The target is an HTH asnC-type domain-containing protein, or possibly one domain of it. Its binding site is an exposed β-strand edge, flanked by a helix and an acidic loop.

Target sequence: MPTLDNTDRKIVRALRRDGRITNVALAAEVGLSASACLRRVQMLEEGGTIRGYTAIIAGPEGRDGHVVIVRISLERQTEDVLRRFEAEVLKHPEIRECYLMTGEEDYLLRLEAAGAGDYERIHKEVLSRLPGVQRINSSFAIRSVL

Starting binder, a 76-residue miniprotein: SEVYVLEQPNGVKILVREEPVDDEEARELYAQQLEYVRKIQASDDEEEKERYFAKLRALMRRFRVLLRELARRRNQ

Here is the predicted structure of the unmutated complex.
């Protein structure tokens, strides 16, 4: 991965904040001409530093969902058990992210739930059905700081 | 300490980081995990990367088992 200079770092920071910033505004913010800024952004895209753009979509009922962090320990850590667990996880869009971990837990999941009732449904219908689970520990985010 | 996040083709991510454990075997297993992180990051060959992912997963399993054993011994 190429080393970013200070100008490229400013471009990336601005795009992280607002992926729809106009090129004119971005150029002004980072101290470049519009043409130089466009070329810099194109180079970051072609070089793989910018991997894509996406929209942040509101959850059901037009509200941000509650973030729930779920830590999972499996009964065994053999490859077949991991594969079966992951296959089931991937079936459920309520599970937004899944990380295979290096610590005492095997997996960390990030879920979005509309409220306590929705989480109870997810727990009953999704989490309790995950194969090979020894322990589940859920932590609810009070708020998102970013 | 640094954190490495690698995305597997199926979308499940792997998080590798150092655990602050005073044990030489644990430090060695972490160093071995980093070796495969570097190999994965440097490889352009998808088949080769999959072999490296498999090795990394096996090392992570051994590391986790060791951490659990060390925690158990501290409770005895």

On the target, the strand runs from Glu97 to Leu100, the loop continues from Met101 toward Asp106, and the helix carries Glu79, Leu82, Arg83, Glu86 and Leu90. The binder pairs its second strand with that edge and lays its second helix alongside. All structures and binding outcomes here are computed predictions, with no assay behind them.

The first mutant combines Phe63Arg, Arg64Gly and Arg68Tyr in the binder's second helix. Phe63 rests on target Thr102, while both arginines form salt bridges to Asp106 and hydrogen bonds to the loop backbone. Predicted binding worsens sharply. The complex has no reliable pose. Losing positive charge beside the acidic loop is a plausible cause, though glycine may also weaken the helix.

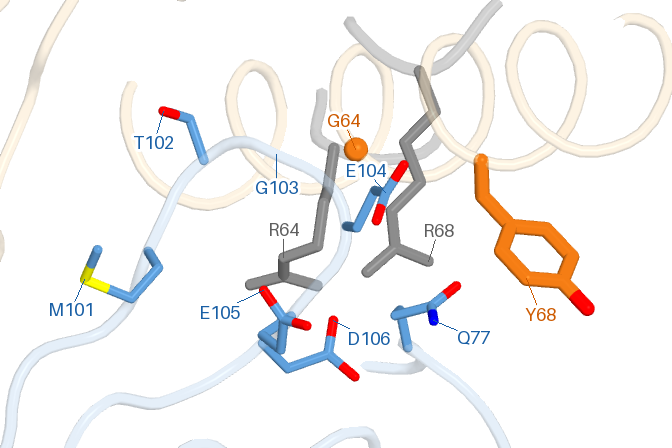
Arg64Gly and Arg68Tyr near target Met101 to Asp106, with old side chains in gray, new ones in orange and target residues in blue. These views use one predicted model apiece and draw its polar contacts as dashes; the text follows the consensus of the predictions, so the two can differ.

Leu15Glu and Arg17Ser alter the binder's second strand. Leu15 pairs its backbone with target Leu100 and touches Met101, while Arg17 grazes Thr102. Following these mutations, the complex shows impaired predicted binding. Its geometry is too uncertain to reveal which change matters.

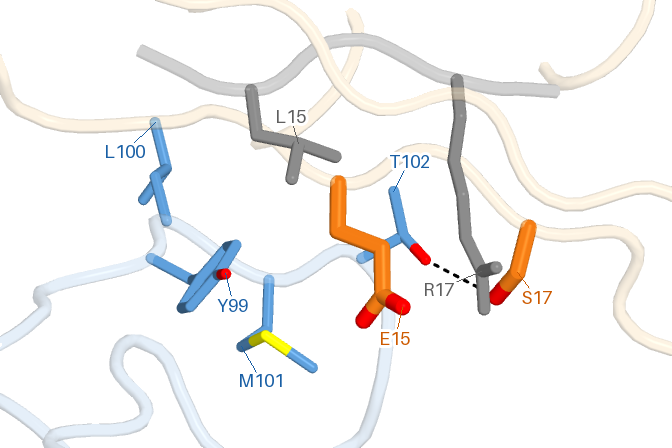
Leu15Glu and Arg17Ser beside target Tyr99 to Thr102.

Next come Val5Arg and Glu7Met in the first strand, with Arg68Trp. Val5 touches target Tyr99, Glu7 has no steady partner, and Arg68 binds Asp106 and the Glu104 backbone. This mutant's affinity is estimated to be far lower than that of the best design so far. No dependable pose emerges. Putting charge against Tyr99 and removing it near Asp106 could both contribute.

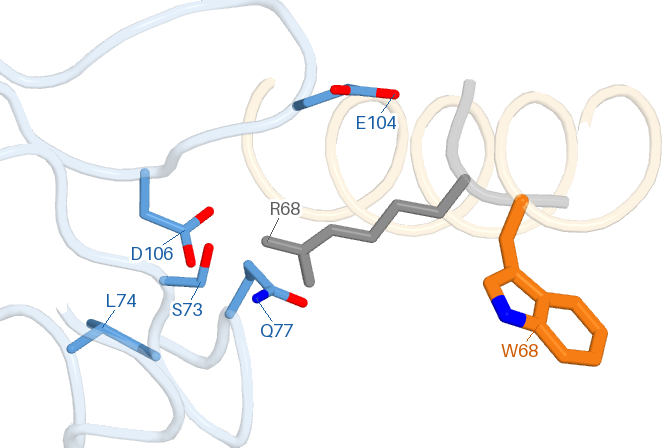
Arg68Trp near target Gln77, Glu104 and Asp106.

Glu19Met changes a binder loop residue that brushes target Thr102 and Gly103. It comes with Arg64Lys, where the arginine binds Asp106 and the Met101 backbone. The prediction for this pair is that binding is up. Lys64 keeps those interactions and adds hydrogen bonds to the Gly103 and Glu105 backbone, suggesting that its compact ammonium group fits the loop well. Met19 only skims Gly103, but removes a negative charge near an acidic surface, and binder Leu15 gains a backbone bond to Thr102. Either mutation may help, and both are carried forward.

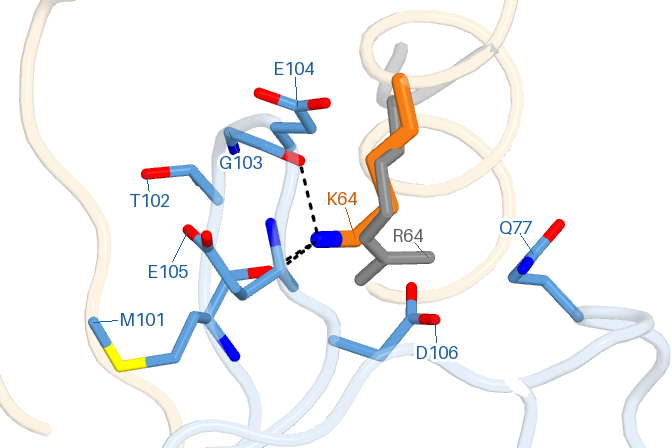
Arg64Lys beside target Met101, Gly103, Glu105 and Asp106.

Lys13Met and Val16Thr both lie in the second strand. Lys13 forms a salt bridge to target Glu97, lies against Tyr99 and pairs its backbone with Cys98 and Leu100; Val16 contacts Thr102. Modelled binding worsens greatly. The pose is unresolved. Methionine cannot make the salt bridge, although the threonine may share responsibility.

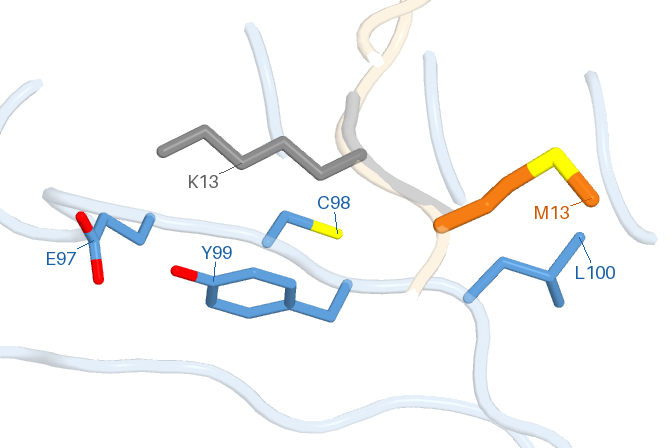
Lys13Met, overlaid on the earlier design's pose, with target Glu97 to Leu100.

The next mutant carries Val5Ile, Leu15Glu and Met60Gln. Val5 now only just reaches target Tyr99. Leu15 touches Tyr99 and Met101 and pairs with Leu100 and Thr102, while Met60 covers Leu100 to Thr102. Following these mutations, the complex shows improved predicted binding. The larger Ile5 settles against Tyr99, Glu15 hydrogen-bonds to the Thr102 backbone, and Gln60 bonds to Thr102 while retaining contact with Leu100. Binder Arg57 also gains a salt bridge to Glu86. Better polar pairing around Thr102 may contribute, and all three mutations are kept. Leu15Glu fared differently earlier, so its surroundings seem to matter.

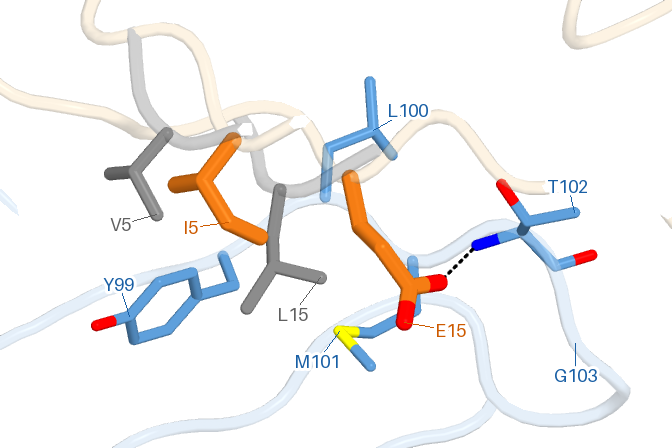
Leu15Glu and Val5Ile beside target Tyr99 to Gly103.

Arg57Glu and Gln60Glu add acids to the second helix. Arg57 bridges target Glu79 and Glu86 and touches Leu100, despite the nearby like charge of Arg83; Gln60 meets Leu100 and Thr102. Affinity is estimated to be far below that of the best design so far. No trustworthy pose results, plausibly because the acidic site repels the new carboxylates.

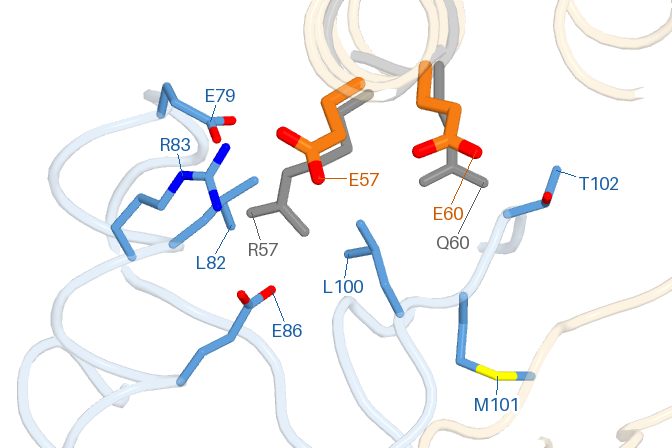
Arg57Glu and Gln60Glu, overlaid on the earlier design's pose, near target Glu79, Glu86, Leu100 and Thr102.

Ile14Val, Arg57Ile and Arg68Glu are tried together. Ile14 lies against target Leu100, Arg57 pairs with Glu79 and Glu86, and Arg68 reaches Gln77, Glu104 and Asp106. The computed call is that binding is steeply down. The binder has no settled placement. Lost salt bridges, an acid facing Asp106 and thinner cover for Leu100 are all possible causes.

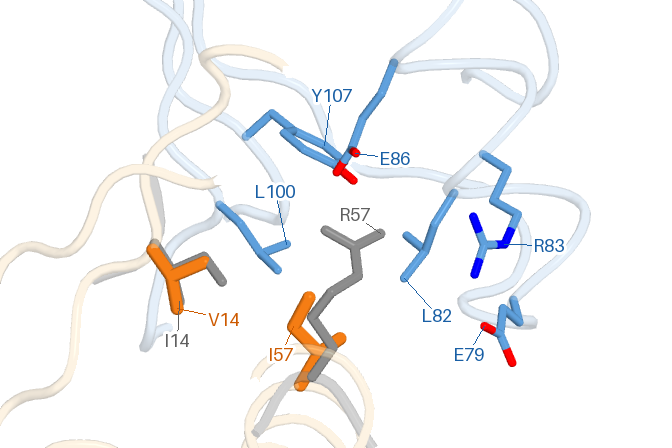
Arg57Ile and Ile14Val near target Glu79, Glu86 and Leu100.

Arg17Ser is then tested alone, at a strand position that now leans on target Thr102. Predicted binding holds. Ser17 hydrogen-bonds to Thr102 through its backbone, and binder Glu15 gains a bond to the same residue. The long arginine side chain appears dispensable here, but with no clear gain the design retains it.

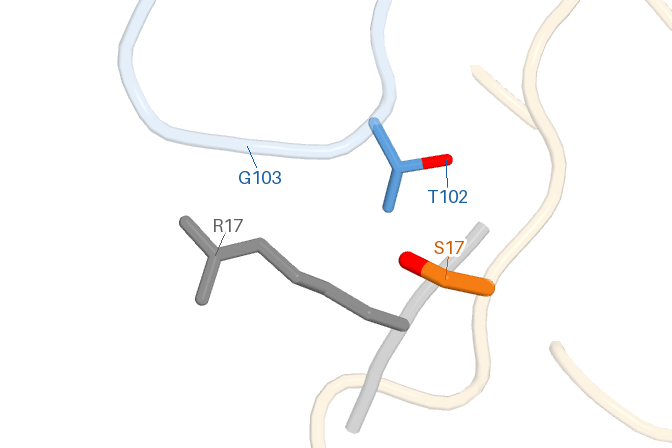
Arg17Ser beside target Thr102 and Gly103.

Gln33Leu changes a residue in the binder's first helix that has no steady target contact. Following this mutation, the complex shows improved predicted binding. Leu33 makes no steady contact either. Elsewhere, binder Glu15 and Arg17 gain hydrogen bonds to target Thr102, and Arg57 meets Arg83. Similar shifts accompanied Arg17Ser without benefit, so the contacts do not explain the gain. Leucine may stabilize the binder's own fold, and it is carried forward.

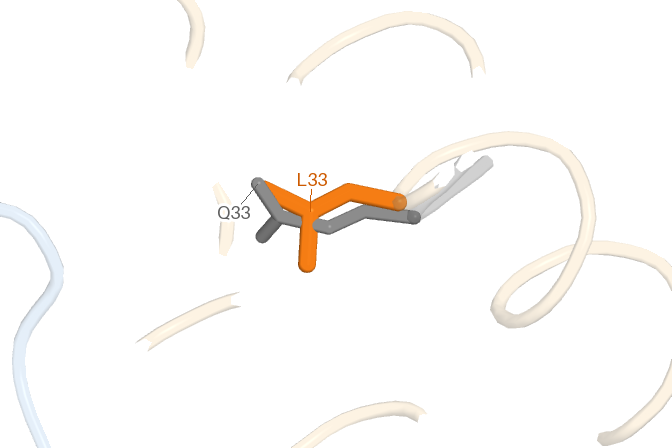
Gln33Leu, with no target residue close enough to be drawn.

Lys64His replaces the binder lysine that pairs with target Asp106, touches Thr102 and bonds to the backbone of Met101, Gly103 and Glu105. Estimated affinity is much lower than that of the best design so far. His64 still reaches Met101 and Gly103, but loses Glu105 and offers Asp106 a hydrogen bond in place of the salt bridge. Binder Glu15 also loses a bond to Thr102. A short, mostly neutral ring seems a poor substitute for a flexible cation.

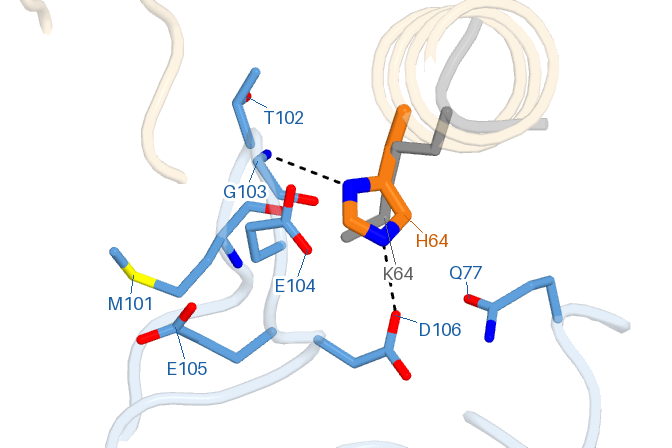
Lys64His beside target Met101, Gly103, Glu105 and Asp106.

Ile5Lys changes the first-strand residue lying against target Tyr99. Here the prediction is that binding is sharply down. No credible pose is found. Valine and isoleucine are both accommodated, so the position probably needs a branched, nonpolar side chain to support the strand and meet the aromatic ring.

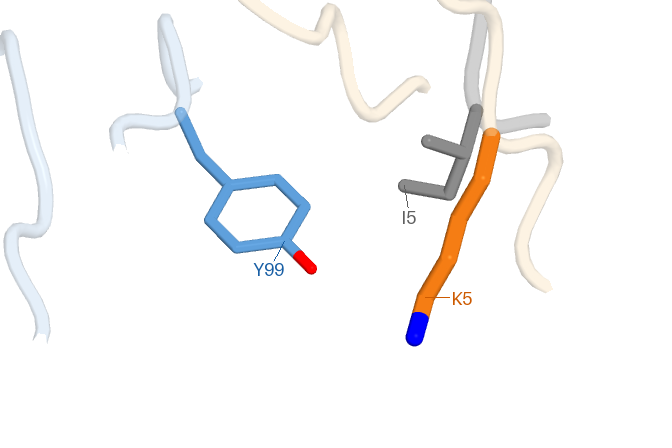
Ile5Lys beside target Tyr99.

Gln60Glu now appears alone, replacing the amide that touches target Leu100 and hydrogen-bonds to Thr102. Computed binding worsens markedly. The pose becomes uncertain. Glutamate is nearly the same shape as glutamine, and nonpolar methionine was tolerated, so the likely problem is burying negative charge against Leu100 near the acidic loop.

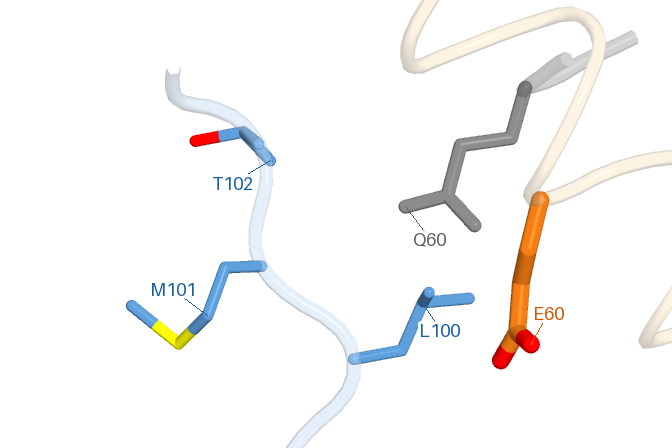
Gln60Glu beside target Leu100, Met101 and Thr102.

Glu15Leu restores the starting residue. Glu15 pairs with target Leu100, touches Met101 and hydrogen-bonds to both the backbone and side chain of Thr102. Following the reversion, the complex shows impaired predicted binding. Leu15 keeps the Leu100 pairing and contacts Tyr99 and Met101, but the bonds to Thr102 disappear. Binder Arg17, Met19 and Gln60 lose interactions with Thr102 too. In this background, glutamate appears to organize a polar network worth more than leucine's extra nonpolar contact.

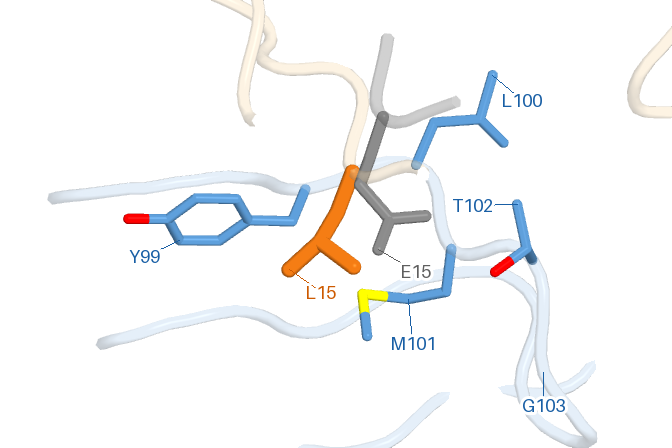
Glu15Leu beside target Tyr99 to Gly103.

Lys13Arg comes with Val16Tyr. Lys13 holds target Glu97 and lies along Tyr99, while Val16 lightly touches Thr102. Affinity is estimated to fall well below that of the best design so far. The pose is unreliable. Since the positive charge is preserved, added bulk at either position may be disturbing the strand pairing.

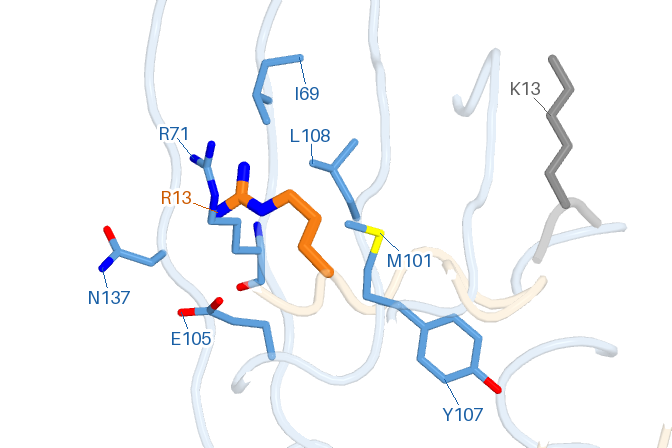
Lys13Arg, overlaid on the earlier design's pose, with target residues including Met101, Glu105 and Tyr107.

Lys64Gln puts an amide where the binder's lysine engages the target's loop backbone and Asp106. The modelled result is that binding is far down. Gln64 bonds to the Gly103 and Glu105 backbone but loses Met101 and Asp106, and the salt bridge between binder Lys13 and target Glu97 also goes. As with histidine, hydrogen bonding apparently cannot make up for the missing charge.

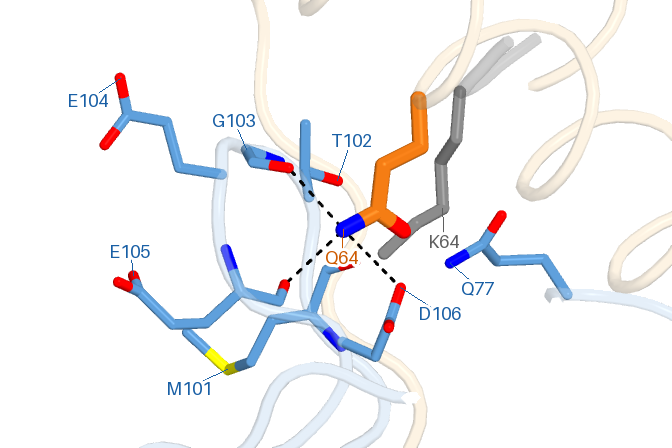
Lys64Gln beside target Met101, Gly103, Glu105 and Asp106.

Arg61His alters a second-helix residue that bonds to the target's Gln77 backbone, contacts Leu82 and forms a salt bridge with Glu79. Predicted binding worsens. His61 keeps the Gln77 interactions but loses Glu79 and Leu82, suggesting that arginine's reach and charge are both useful.

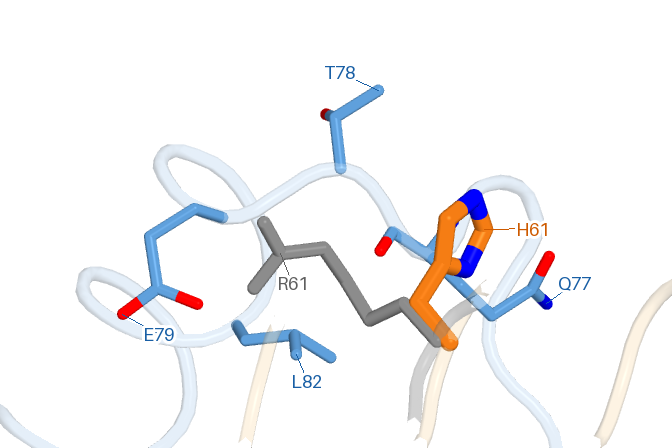
Arg61His near target Gln77, Glu79 and Leu82.

Another mutant joins Lys13Arg, Gln60Ile and Arg68Phe. The original residues form salt bridges to target Glu97, from Lys13, and Asp106, from Arg68, while Gln60 meets Leu100 and Thr102. Following these mutations, the complex shows severely impaired predicted binding. No clear pose remains. Isoleucine cannot supply glutamine's hydrogen bond, nor phenylalanine a salt bridge, but the three effects cannot be separated.

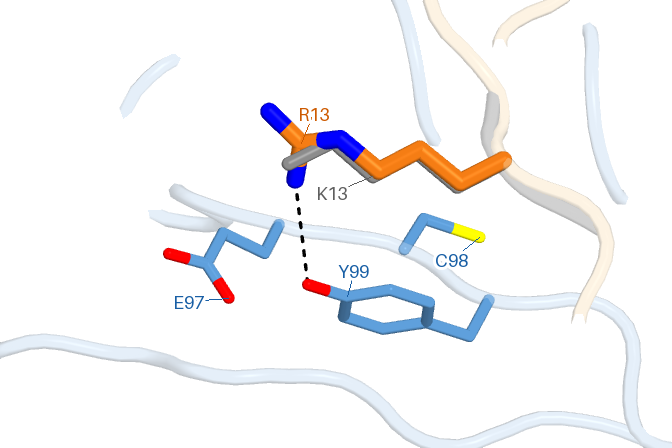
Lys13Arg beside target Glu97, Cys98 and Tyr99.

Lys64Glu reverses the charge of the binder residue facing target Asp106 and the loop backbone. Its estimated affinity is far lower than that of the best design so far. The binder finds no convincing placement. A carboxylate cannot donate hydrogen bonds to backbone carbonyls and probably repels Asp106, consistent with the other substitutions here.

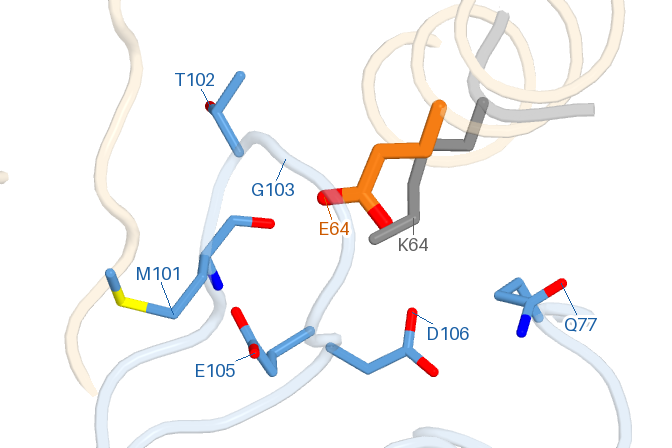
Lys64Glu near target Met101, Gly103, Glu105 and Asp106.

The best design overall is the one reached with Gln33Leu, which also carries Val5Ile, Leu15Glu, Glu19Met, Met60Gln and Arg64Lys. It is predicted to bind far better than the starting binder, with a confidently modelled interface.

Final sequence: SEVYILEQPNGVKIEVREMPVDDEEARELYAQLLEYVRKIQASDDEEEKERYFAKLRALQRRFKVLLRELARRRNQ

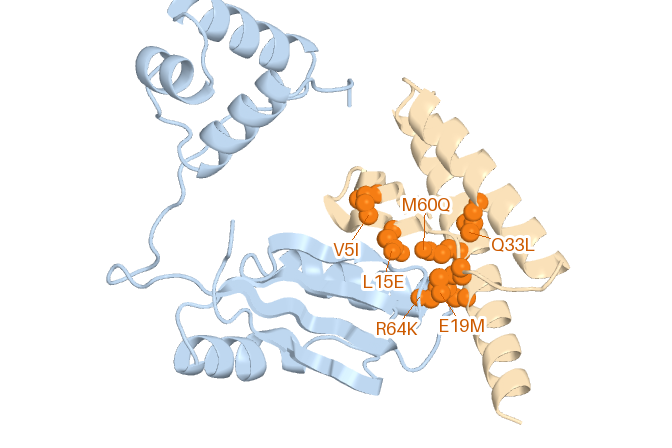
The whole final complex, with the target in pale blue, the binder in pale orange and side chains that differ from the start as orange spheres.

Against this target, the predictions favor a binder strand whose backbone pairs with Cys98 and Leu100, supported by nonpolar side chains. Binder Ile5 meets Tyr99, Ile14 meets Leu100, and Val12 sits against Cys98 and Leu90. Around target Thr102 they favor hydrogen-bonding partners, with Glu15 in this setting and a neutral Gln60. Binder Phe63 and Met19 add nonpolar contact there, while position 17 also accepts serine.

They also favor positive charges facing the target's acids. The clearest cases are binder Lys64, which engages Asp106 and the loop backbone, and Arg61, which reaches Glu79. Lys13 for Glu97, Arg57 for Glu79 and Glu86, and Arg68 for Asp106 look worth keeping, though they were only changed alongside other residues. Leu33 is favored from outside the interface, for reasons the contacts leave open. The changes to avoid, on these predictions, are lysine at 5, an acid at 60, histidine at 61 and a neutral or acidic residue at 64.